# Designing a helical minibinder against a ferric uptake regulation protein

The target is the ferric uptake regulation protein from Hydrogenothermaceae.

Target sequence: MKKSELLKEFKHYIKKSGLKYTPQREAIFRKIISTKGHFEIEDLIHKIKTKNMSVSRATVYRTLNILKEMGLVNEVIKYGNKTIYEVALKEHHDHLICKKCGKIIEFHSDEIEKLQDKICNKYDFKPEFHRLEIFGICKECRQK

Starting binder sequence: NKSKEEKEERRREYQRLLELYEFLKKLLRYLRKKMRKGGGNPYQIYQVRRRMRRIKRKMKKLKKQ

Backbone model:
């Protein structure tokens, strides 16, 4: 879907939800949809502020919840007091997650997919989808 | 009148859910097209379908009241 089409749908849904469509909500939407990796709310607030627009934490949370309802944003993981999100319109991938710093590395392995299929076949199980998260310590955190 | 206000709130919520459901149908068609082109995410399709089922149940409940 094109970004302009998504913006039109977002604006429409905001209005139908009884909320005002504001420059702040549009800025939050545009920043989130253009984000290619993972993000956390404080990073999002900071990045919007450097564009000469201040947004409240409450407005960011409310806009995120709307995008979650619309299926455009996924919660990836909660790490400490942080919730990490990503845009949902990405190809399938799995995650390596650093327990020390929270770094997230996206990966895909055809060999892992084949092993998953083999296991499903062994148990006559029809898979629909999977999630794989590997927790550990990243290269940077392993170096002192 | 409270009863009138409650009915109007239910109608507004029903309309909101209907709009969300129709958007999710559009999103699901896009995601399925992407899967046929080899670039899809089956987990996202599952999440969208699950959300659509939940919304439909909520709409049915609001309609009965």
């Amino acid at each position: 879907m094109k970004k302009s089409e998504l913006l039109k749908e977002f604006k429409h849904y905001i209005k139908k939800s009884g909320l005002k469509y504001t420059p702040q909500r549009e800025a939050i939407f545009r920043k989130i949809i253009s984000t290619k990796g993972h993000f956390e709310i404080e990073d999002l607030i900071h990045k919007i502020k450097t564009k000469n627009m201040s947004v409240s934490r409450a407005t960011v949370y409310r806009t995120l919840n709307i995008l979650k309802e619309m299926g455009l944003v996924n919660e990836v993981i909660k790490y400490g007091n942080k919730t990490i999100y990503e845009v949902a319109l990405k190809e399938h991938h799995d995650h390596l997650i650093c327990k020390k710093c929270g770094k997230i590395i996206e990966f895909h392995s055809d060999e892992i997919e084949k092993l998953q299929d083999k296991i499903c076949n062994k148990y006559d199980f029809k898979p629909e989808f999977h999630r794989l998260e590997i927790f550990g310590i990243c290269k940077e955190c392993r170096q002192k | 009148n409270k009863s009138k206000e409650e009915k109007e709130e239910r109608r507004r919520e029903y309309q909101r859910l209907l709009e969300l459901y129709e958007f999710l149908k559009k999103l699901l068609r896009y995601l399925r097209k992407k899967m046929r082109k080899g670039g899809g995410n089956p987990y996202q399709i599952y999440q969208v379908r699950r959300r659509m089922r939940r919304i439909k149940r909520k709409m049915k409940k609001l309609k009965k009241q």

Every structure, contact and change in binding described here was computed, not measured in a laboratory.

1. The first mutant, L27M, Y46E, was set against the best design so far, which was still the starting design: it was predicted to bind far more weakly. Leu27, on the binder's first helix, had rested on the target's Gly71. Tyr46, on the second helix, had lain against the target's Phe129. The model gave no dependable placement for either new side chain. Glu46 probably did much of the harm, since it put a charge where an aromatic ring had met another, but the mutations were not separated. The starting design was kept.

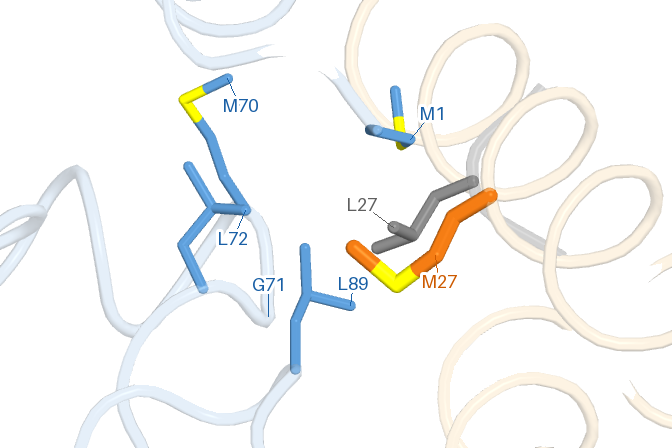
Close-up of L27M, with the old side chain in gray, the new one in orange and the target's Met1, Met70, Gly71, Leu72 and Leu89 in blue. Only one of the repeated predictions is pictured each time, with dashes for its possible hydrogen bonds; the text follows the consensus of the predictions, so the two can differ.

2. Binding to the target was examined next for L20K, R51E, and the predicted result was a large loss relative to the best design so far. Leu20, on helix 1, had packed against the target's Tyr13, Glu69 and Met70. Arg51, on helix 2, had used its side chain to hydrogen-bond to the backbone of the target's Lys68. The mutant's own contacts could not be read with confidence. A likely reason is that Lys20 brought charge into a largely greasy contact, while Glu51 reversed the charge near Glu69. The pair was dropped.

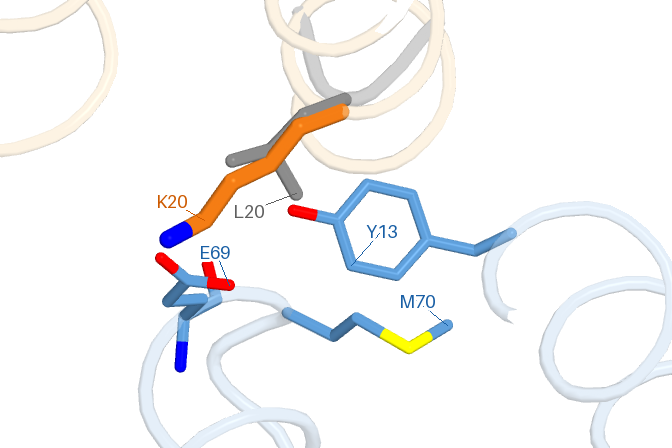
Close-up of L20K, with the variant laid onto the earlier design's pose, beside the target's Tyr13, Glu69 and Met70.

3. R16K, Y46T in the binder, compared with the best design so far, produced looser predicted binding. Arg16, on helix 1, had hydrogen-bonded to the target's Tyr13, packed on Tyr13 and Ser17, and formed a salt bridge with Glu69. Tyr46 had covered Phe129. The mutant's interface was not modelled reliably. Lysine kept the positive charge at 16, so the loss of the ring at 46 may have mattered more, although this pair cannot settle it. Both mutations were set aside.

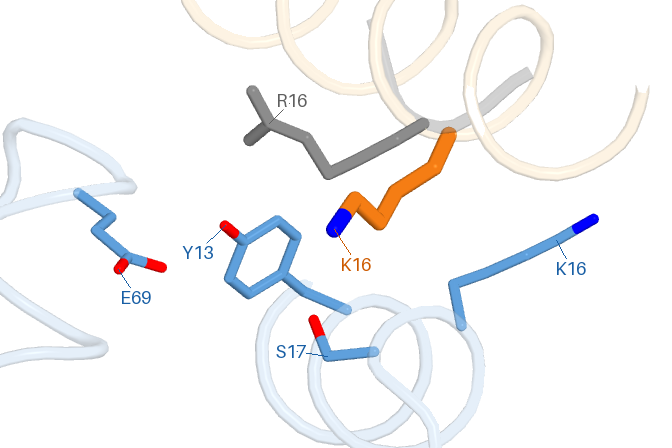
Close-up of R16K, with the target's Tyr13, Lys16, Ser17 and Glu69.

4. A single mutation, F23L, was then compared with the best design so far: the variant was predicted to bind much more weakly. Because nothing else changed, the loss belonged to this position. Phe23, on helix 1, had packed on the target's Glu9, Met70 and Leu72. Leucine is also greasy, but it is smaller and has no ring, so it probably filled the same space less well. Its actual contacts remained uncertain in the model. Phe23 stayed.

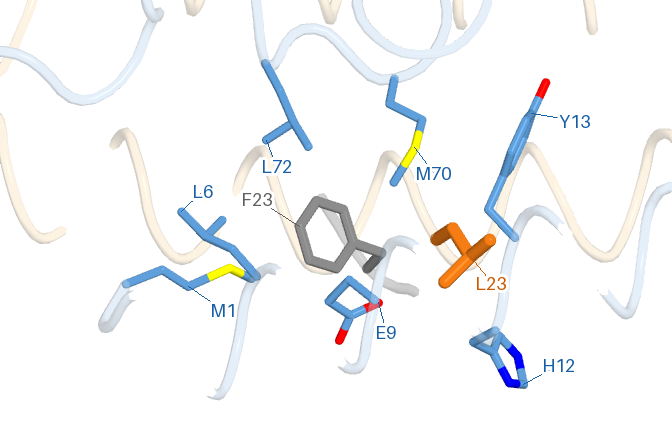
Close-up of F23L, with the target's Met1, Leu6, Glu9, His12, Tyr13, Met70 and Leu72.

5. For R16V, K34M, the predicted result was a loss relative to the best design so far. Arg16 had offered the target both a charge for Glu69 and a hydrogen bond for Tyr13. Lys34, near the end of helix 1, had used its side chain to hydrogen-bond to the backbone of the target's Leu89. Neither valine nor methionine can form a salt bridge or a side-chain hydrogen bond of that kind, which plausibly explains the drop. The new contacts were unclear, and the two effects could not be divided. The best design so far did not change.

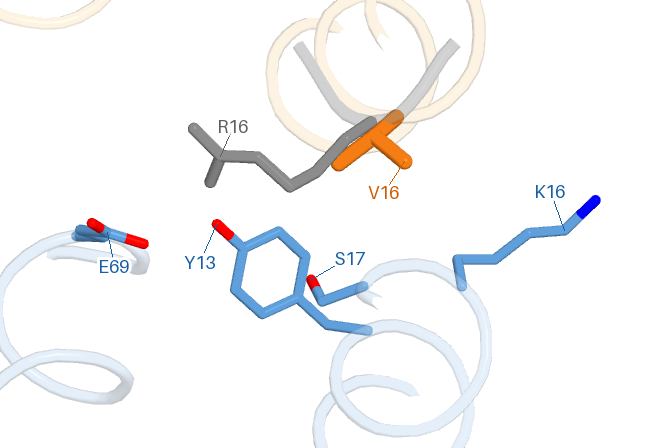
Close-up of R16V, with the target's Tyr13, Lys16, Ser17 and Glu69.

6. G39N, R51E in the binder produced much looser predicted binding than the best design so far. Gly39, in the loop between the helices, had only grazed the target's Glu91, so little contact was at stake there. Arg51 had held the backbone of Lys68. Putting an acid at 51, close to the target's Glu69, was the likelier problem, and this fits the earlier pair that carried R51E. Still, Asn39 was never tested alone, and the mutant's pose was not trustworthy. Neither mutation was carried forward.

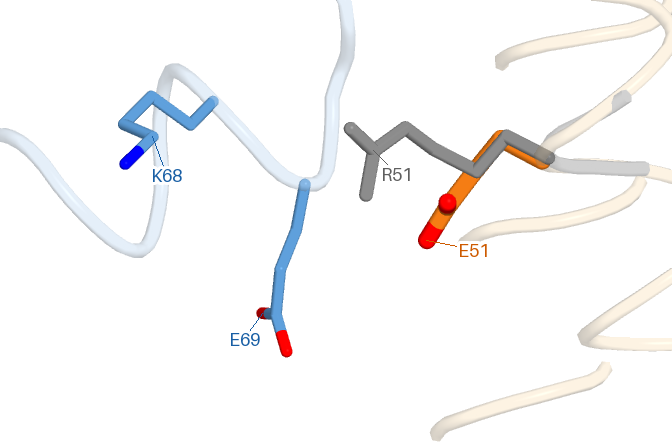
Close-up of R51E, with the variant laid onto the earlier design's pose, beside the target's Lys68 and Glu69.

7. The K26A, L31Y mutant was matched with the best design so far, and it was predicted to bind far more weakly. Lys26, on helix 1, had formed a salt bridge with the target's Glu9. Leu31, further along the same helix, had made only slight contact with Leu89. Alanine has no charge to offer Glu9, so losing that pairing may explain part of the result. The share due to Tyr31 was unknown, and the model did not place either residue firmly. The mutant was discarded.

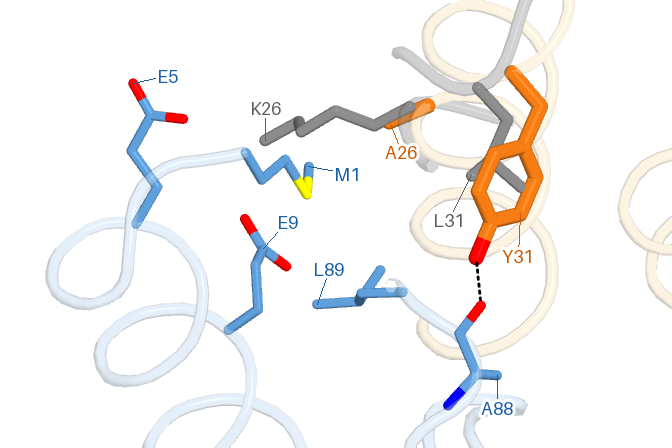
Close-up of L31Y and K26A, with the target's Met1, Glu5, Glu9, Ala88 and Leu89.

8. Binding was next examined for R16H, L20W, and the prediction was a large loss relative to the best design so far. Arg16 had served Tyr13, Ser17 and Glu69, while Leu20 had packed on Tyr13, Glu69 and Met70, so the two mutations altered neighboring parts of one patch. Histidine is less reliably charged than arginine, and tryptophan is far bulkier than leucine. Either could have disturbed the fit. With no confident contacts for the mutant, that remained an inference, and both original residues were kept.

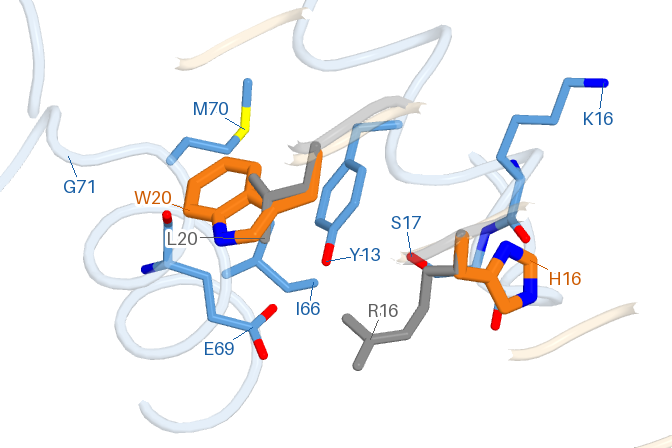
Close-up of L20W and R16H, with the variant laid onto the earlier design's pose, beside the target's Tyr13, Lys16, Ser17, Ile66, Glu69, Met70 and Gly71.

9. F23R, Q44F in the binder gave much looser predicted binding than the best design so far. Phe23 had sat on Glu9, Met70 and Leu72. Gln44, on helix 2, had packed on the target's Ala88 and Leu89 and used its side chain to hydrogen-bond to the backbone of Ala88. Arginine might have attracted Glu9, but it would have placed a charge beside Met70 and Leu72, and phenylalanine could not replace the glutamine's hydrogen bond. Which change cost more could not be told. Neither was kept.

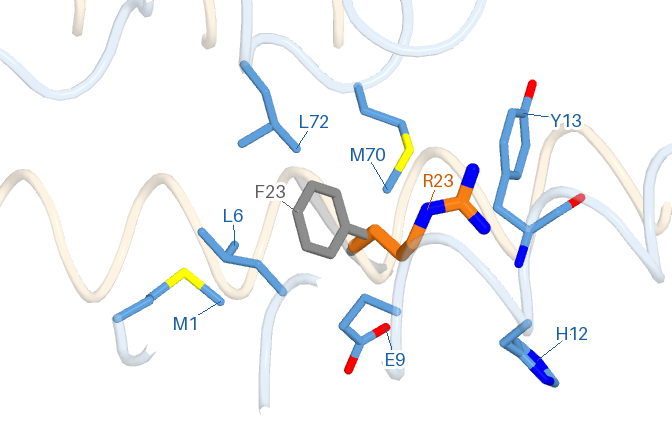
Close-up of F23R, with the variant laid onto the earlier design's pose, beside the target's Met1, Leu6, Glu9, His12, Tyr13, Met70 and Leu72.

10. L27N, Y30M was then weighed against the best design so far: the variant was predicted to bind far more weakly. Leu27 had packed on Gly71. Tyr30, one turn along helix 1, had packed on the target's Met1 and used its side chain to hydrogen-bond to that residue's backbone. Asparagine is polar and probably suited the greasy position at 27 poorly, while methionine gave up the tyrosine's hydrogen bond. The new pose was uncertain and the effects were joined. The starting design remained in place.

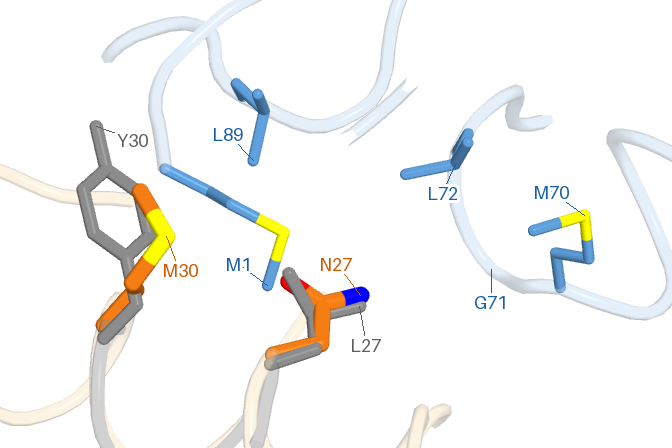
Close-up of L27N and Y30M, with the target's Met1, Met70, Gly71, Leu72 and Leu89.

11. For L31F, N41F, the predicted result was a gain over the best design so far. Leu31 had barely met Leu89, whereas Phe31 packed on the target's Ala88 and Leu89. Asn41, in the loop, had packed on His92, whereas Phe41 packed on Leu89, Lys90 and Glu91. The larger greasy rings probably covered this loop of the target better. A hydrogen bond from Gln47 to Asn74 disappeared, evidently at an affordable price. The pair became the new best design, with credit still shared between the two mutations.

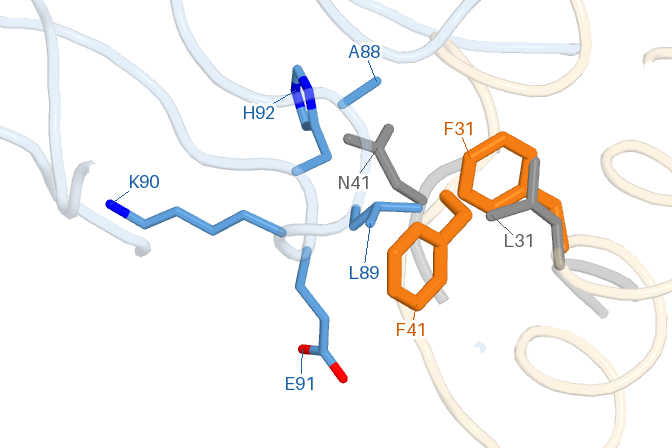
Close-up of N41F and L31F, with the target's Ala88, Leu89, Lys90, Glu91 and His92.

12. F23V, P42V in the binder, compared with this new best design, produced much looser predicted binding. Phe23 now packed on Met1 as well as Glu9, Met70 and Leu72. Pro42, at the start of helix 2, packed on the target's Phe129. Valine is much smaller than phenylalanine, so a poorly filled contact at 23 is a reasonable explanation, in line with the single F23L mutation. The part played by Val42 was not isolated, and the pose was unreliable. Both mutations were rejected.

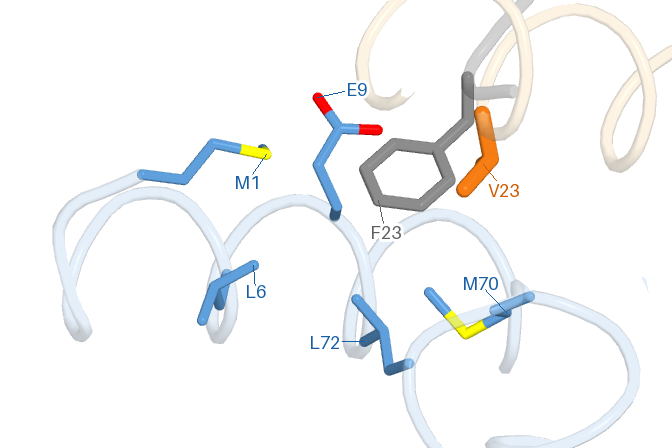
Close-up of F23V, with the target's Met1, Leu6, Glu9, Met70 and Leu72.

13. The F41N mutant restored the original asparagine in the loop while leaving Phe31 in place. Against the best design so far, it was predicted to bind far more weakly. This isolated position 41: with Phe31 present, the design depended heavily on Phe41 and its packing on Leu89, Lys90 and Glu91. Asparagine is smaller and polar, and probably could not cover that surface. What Phe31 contributed by itself remained open. Phe41 was retained.

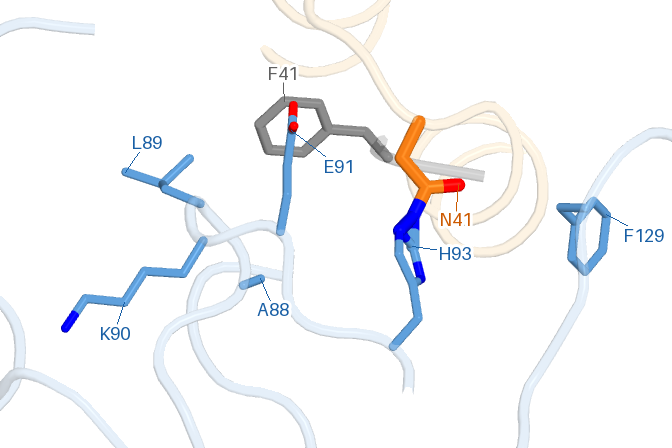
Close-up of F41N, with the target's Ala88, Leu89, Lys90, Glu91, His93 and Phe129.

14. Binding was examined for R16K, L24I, and the prediction was a loss relative to the best design so far. This time the contacts could be read. Lys16 still packed on Tyr13 and Ser17, and also on the target's Lys16, but it lacked arginine's hydrogen bond to Tyr13 and salt bridge to Glu69. Ile24, on helix 1, only grazed Met70, where Leu24 had packed. Weaker polar pairing at 16 probably contributed, though the mutations came together. The best design so far stood.

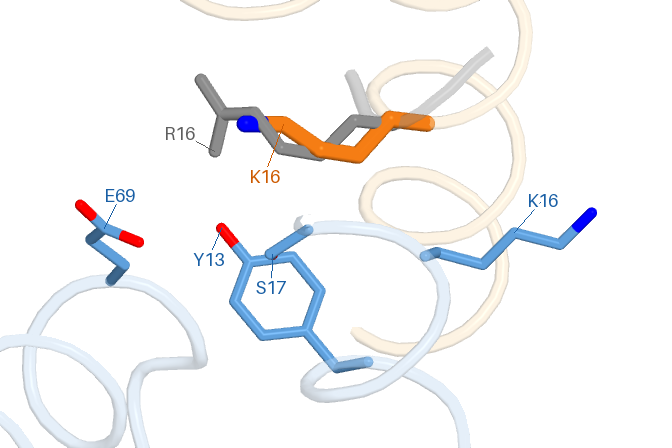
Close-up of R16K, with the target's Tyr13, Lys16, Ser17 and Glu69.

15. Y46F in the binder, compared with the best design so far, produced equivalent predicted binding. Tyr46 had packed on the target's Phe129, and Phe46 did the same. The two residues differ only by a hydroxyl group, which had no recorded contact with the target, so the ring was probably the useful part. A minor contact between Arg51 and Gly71 was lost without visible cost. Since there was no gain, Tyr46 was kept.

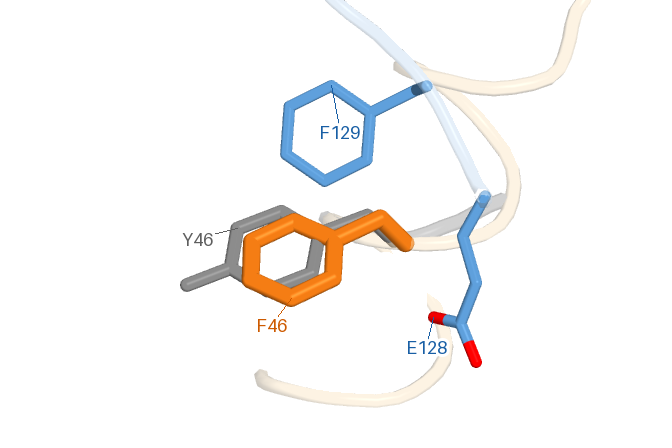
Close-up of Y46F, with the target's Glu128 and Phe129.

16. The single mutation G39R was set against the best design so far: the variant was predicted to bind tighter. Gly39 had no side chain and scarcely met Glu91. Arg39 formed a salt bridge with Glu91, hydrogen-bonded through its side chain to the backbone of His92 and to His108, and packed on His108. A long, positively charged side chain probably suited the acidic Glu91. Phe31 lost its packing on Ala88, but the balance was favorable. G39R was carried forward.

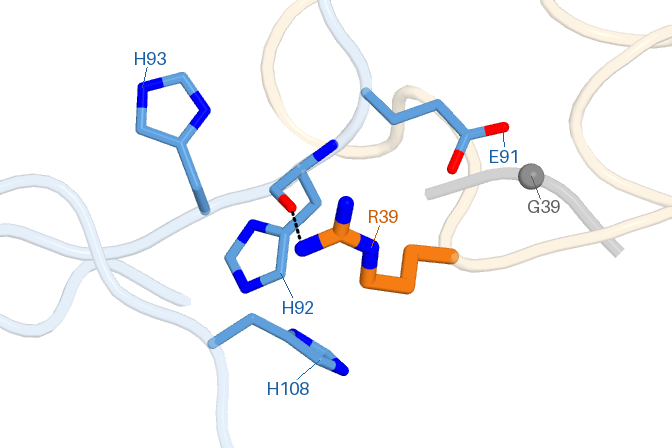
Close-up of G39R, with the target's Glu91, His92, His93 and His108.

17. For Y30M, R39L, the predicted result was a loss relative to the best design so far. Leu39 still packed on Glu91, but the salt bridge and the contacts with His92 and His108 were gone. Met30 kept its packing on Met1 without the hydrogen bond to that residue's backbone. Leucine cannot answer Glu91's charge, which may explain much of the drop, although Met30 could have shared in it. Both mutations were dropped.

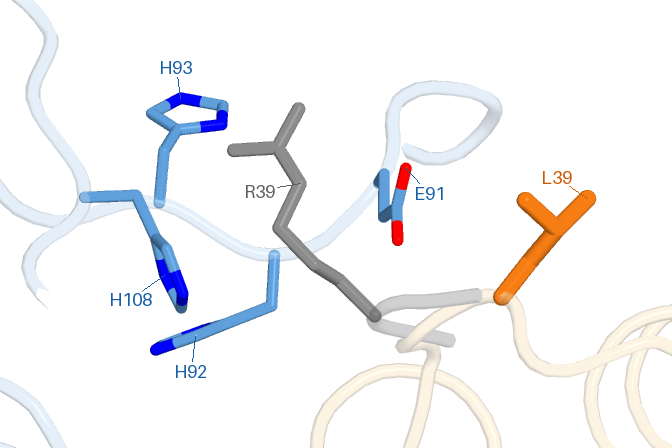
Close-up of R39L, with the target's Glu91, His92, His93 and His108.

18. F23H, Y30M in the binder, compared with the best design so far, produced equivalent predicted binding. His23 packed on Glu9 and Met70 and hydrogen-bonded to Glu9 and to the backbone of Met70, while the packing on Leu72 was lost. Met30 again held Met1 by packing alone. Histidine is aromatic and polar, so its new hydrogen bonds may have offset the lost greasy contact. The pair brought no advantage, and Phe23 and Tyr30 remained.

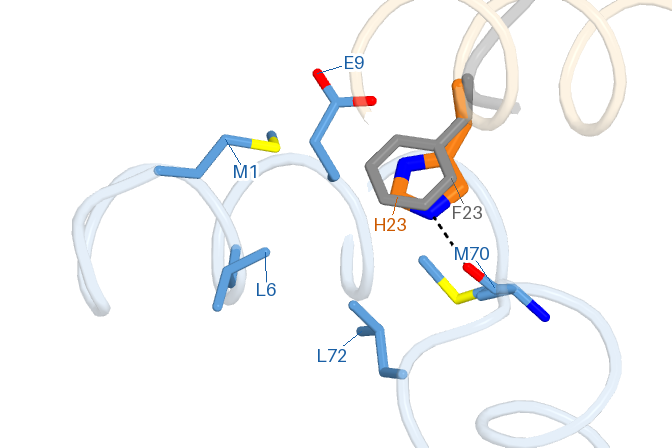
Close-up of F23H, with the target's Met1, Leu6, Glu9, Met70 and Leu72.

19. The Q15D, R51K mutant was compared with the best design so far, and it was predicted to bind tighter. Residue 15, on helix 1, had no steady contact with the target before or after the change, so the contacts do not show what Asp15 did. Arg51 had come to graze Lys68, Glu69, Gly71 and Asn74. Lys51 hydrogen-bonded through its side chain to the backbone of Lys68 and packed on Gly71. That firmer contact may have helped, but the credit could not be assigned. Both mutations were accepted.

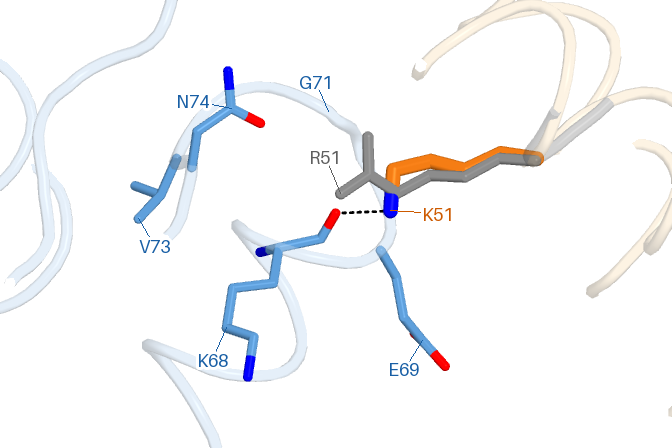
Close-up of R51K, with the target's Lys68, Glu69, Gly71, Val73 and Asn74.

The best design overall was this last mutant, which combined Q15D, L31F, G39R, N41F and R51K. Its predicted improvement over the starting design was large.

Final binder sequence: NKSKEEKEERRREYDRLLELYEFLKKLLRYFRKKMRKGRGFPYQIYQVRRKMRRIKRKMKKLKKQ

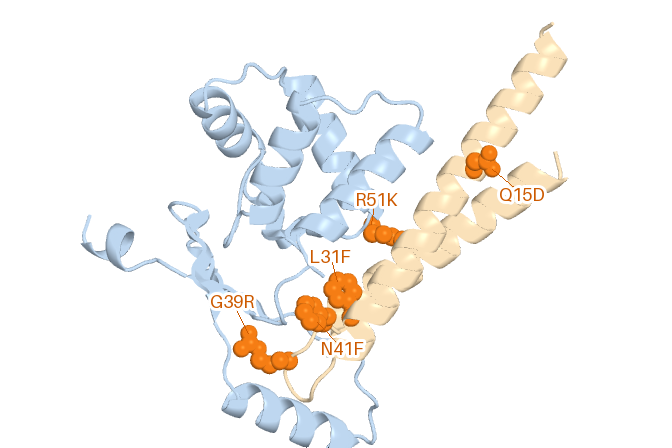
The whole final complex, with the target in pale blue, the binder in pale orange and the side chains that differ from the start shown as orange spheres.

What does this target want from a binder? On helix 1, the predictions favor a greasy strip, Leu20, Phe23, Leu24 and Leu27, facing the target's Met70, Gly71 and Leu72. Position 23 is the most clearly tested. Leucine alone was costly there, and valine and arginine appeared only in losing pairs. Histidine held level alongside Y30M, so an aromatic ring seems to be the safer choice.

Around that strip, charge should match charge. Arg16 faces Glu69 and Tyr13, and Lys26 faces Glu9. Every replacement of either residue came in a losing pair, which supports keeping them without proving each one's worth.

In the binder's loop, Phe41 should cover Leu89, Lys90 and Glu91, and Arg39 should meet Glu91. Each of these has support from a single mutation. Phe31 also touches Leu89, but its own share is unproven.

On helix 2, position 46 needs a flat aromatic ring against Phe129, and tyrosine and phenylalanine were predicted to serve equally. Position 51 appears to need a basic side chain that reaches the backbone of Lys68. Lysine arrived in a winning pair, while glutamate appeared only in losing ones.

The predictions advise against putting acids near Glu69, placing charged or polar groups on the greasy strip, and trimming the large rings that cover the target's loop.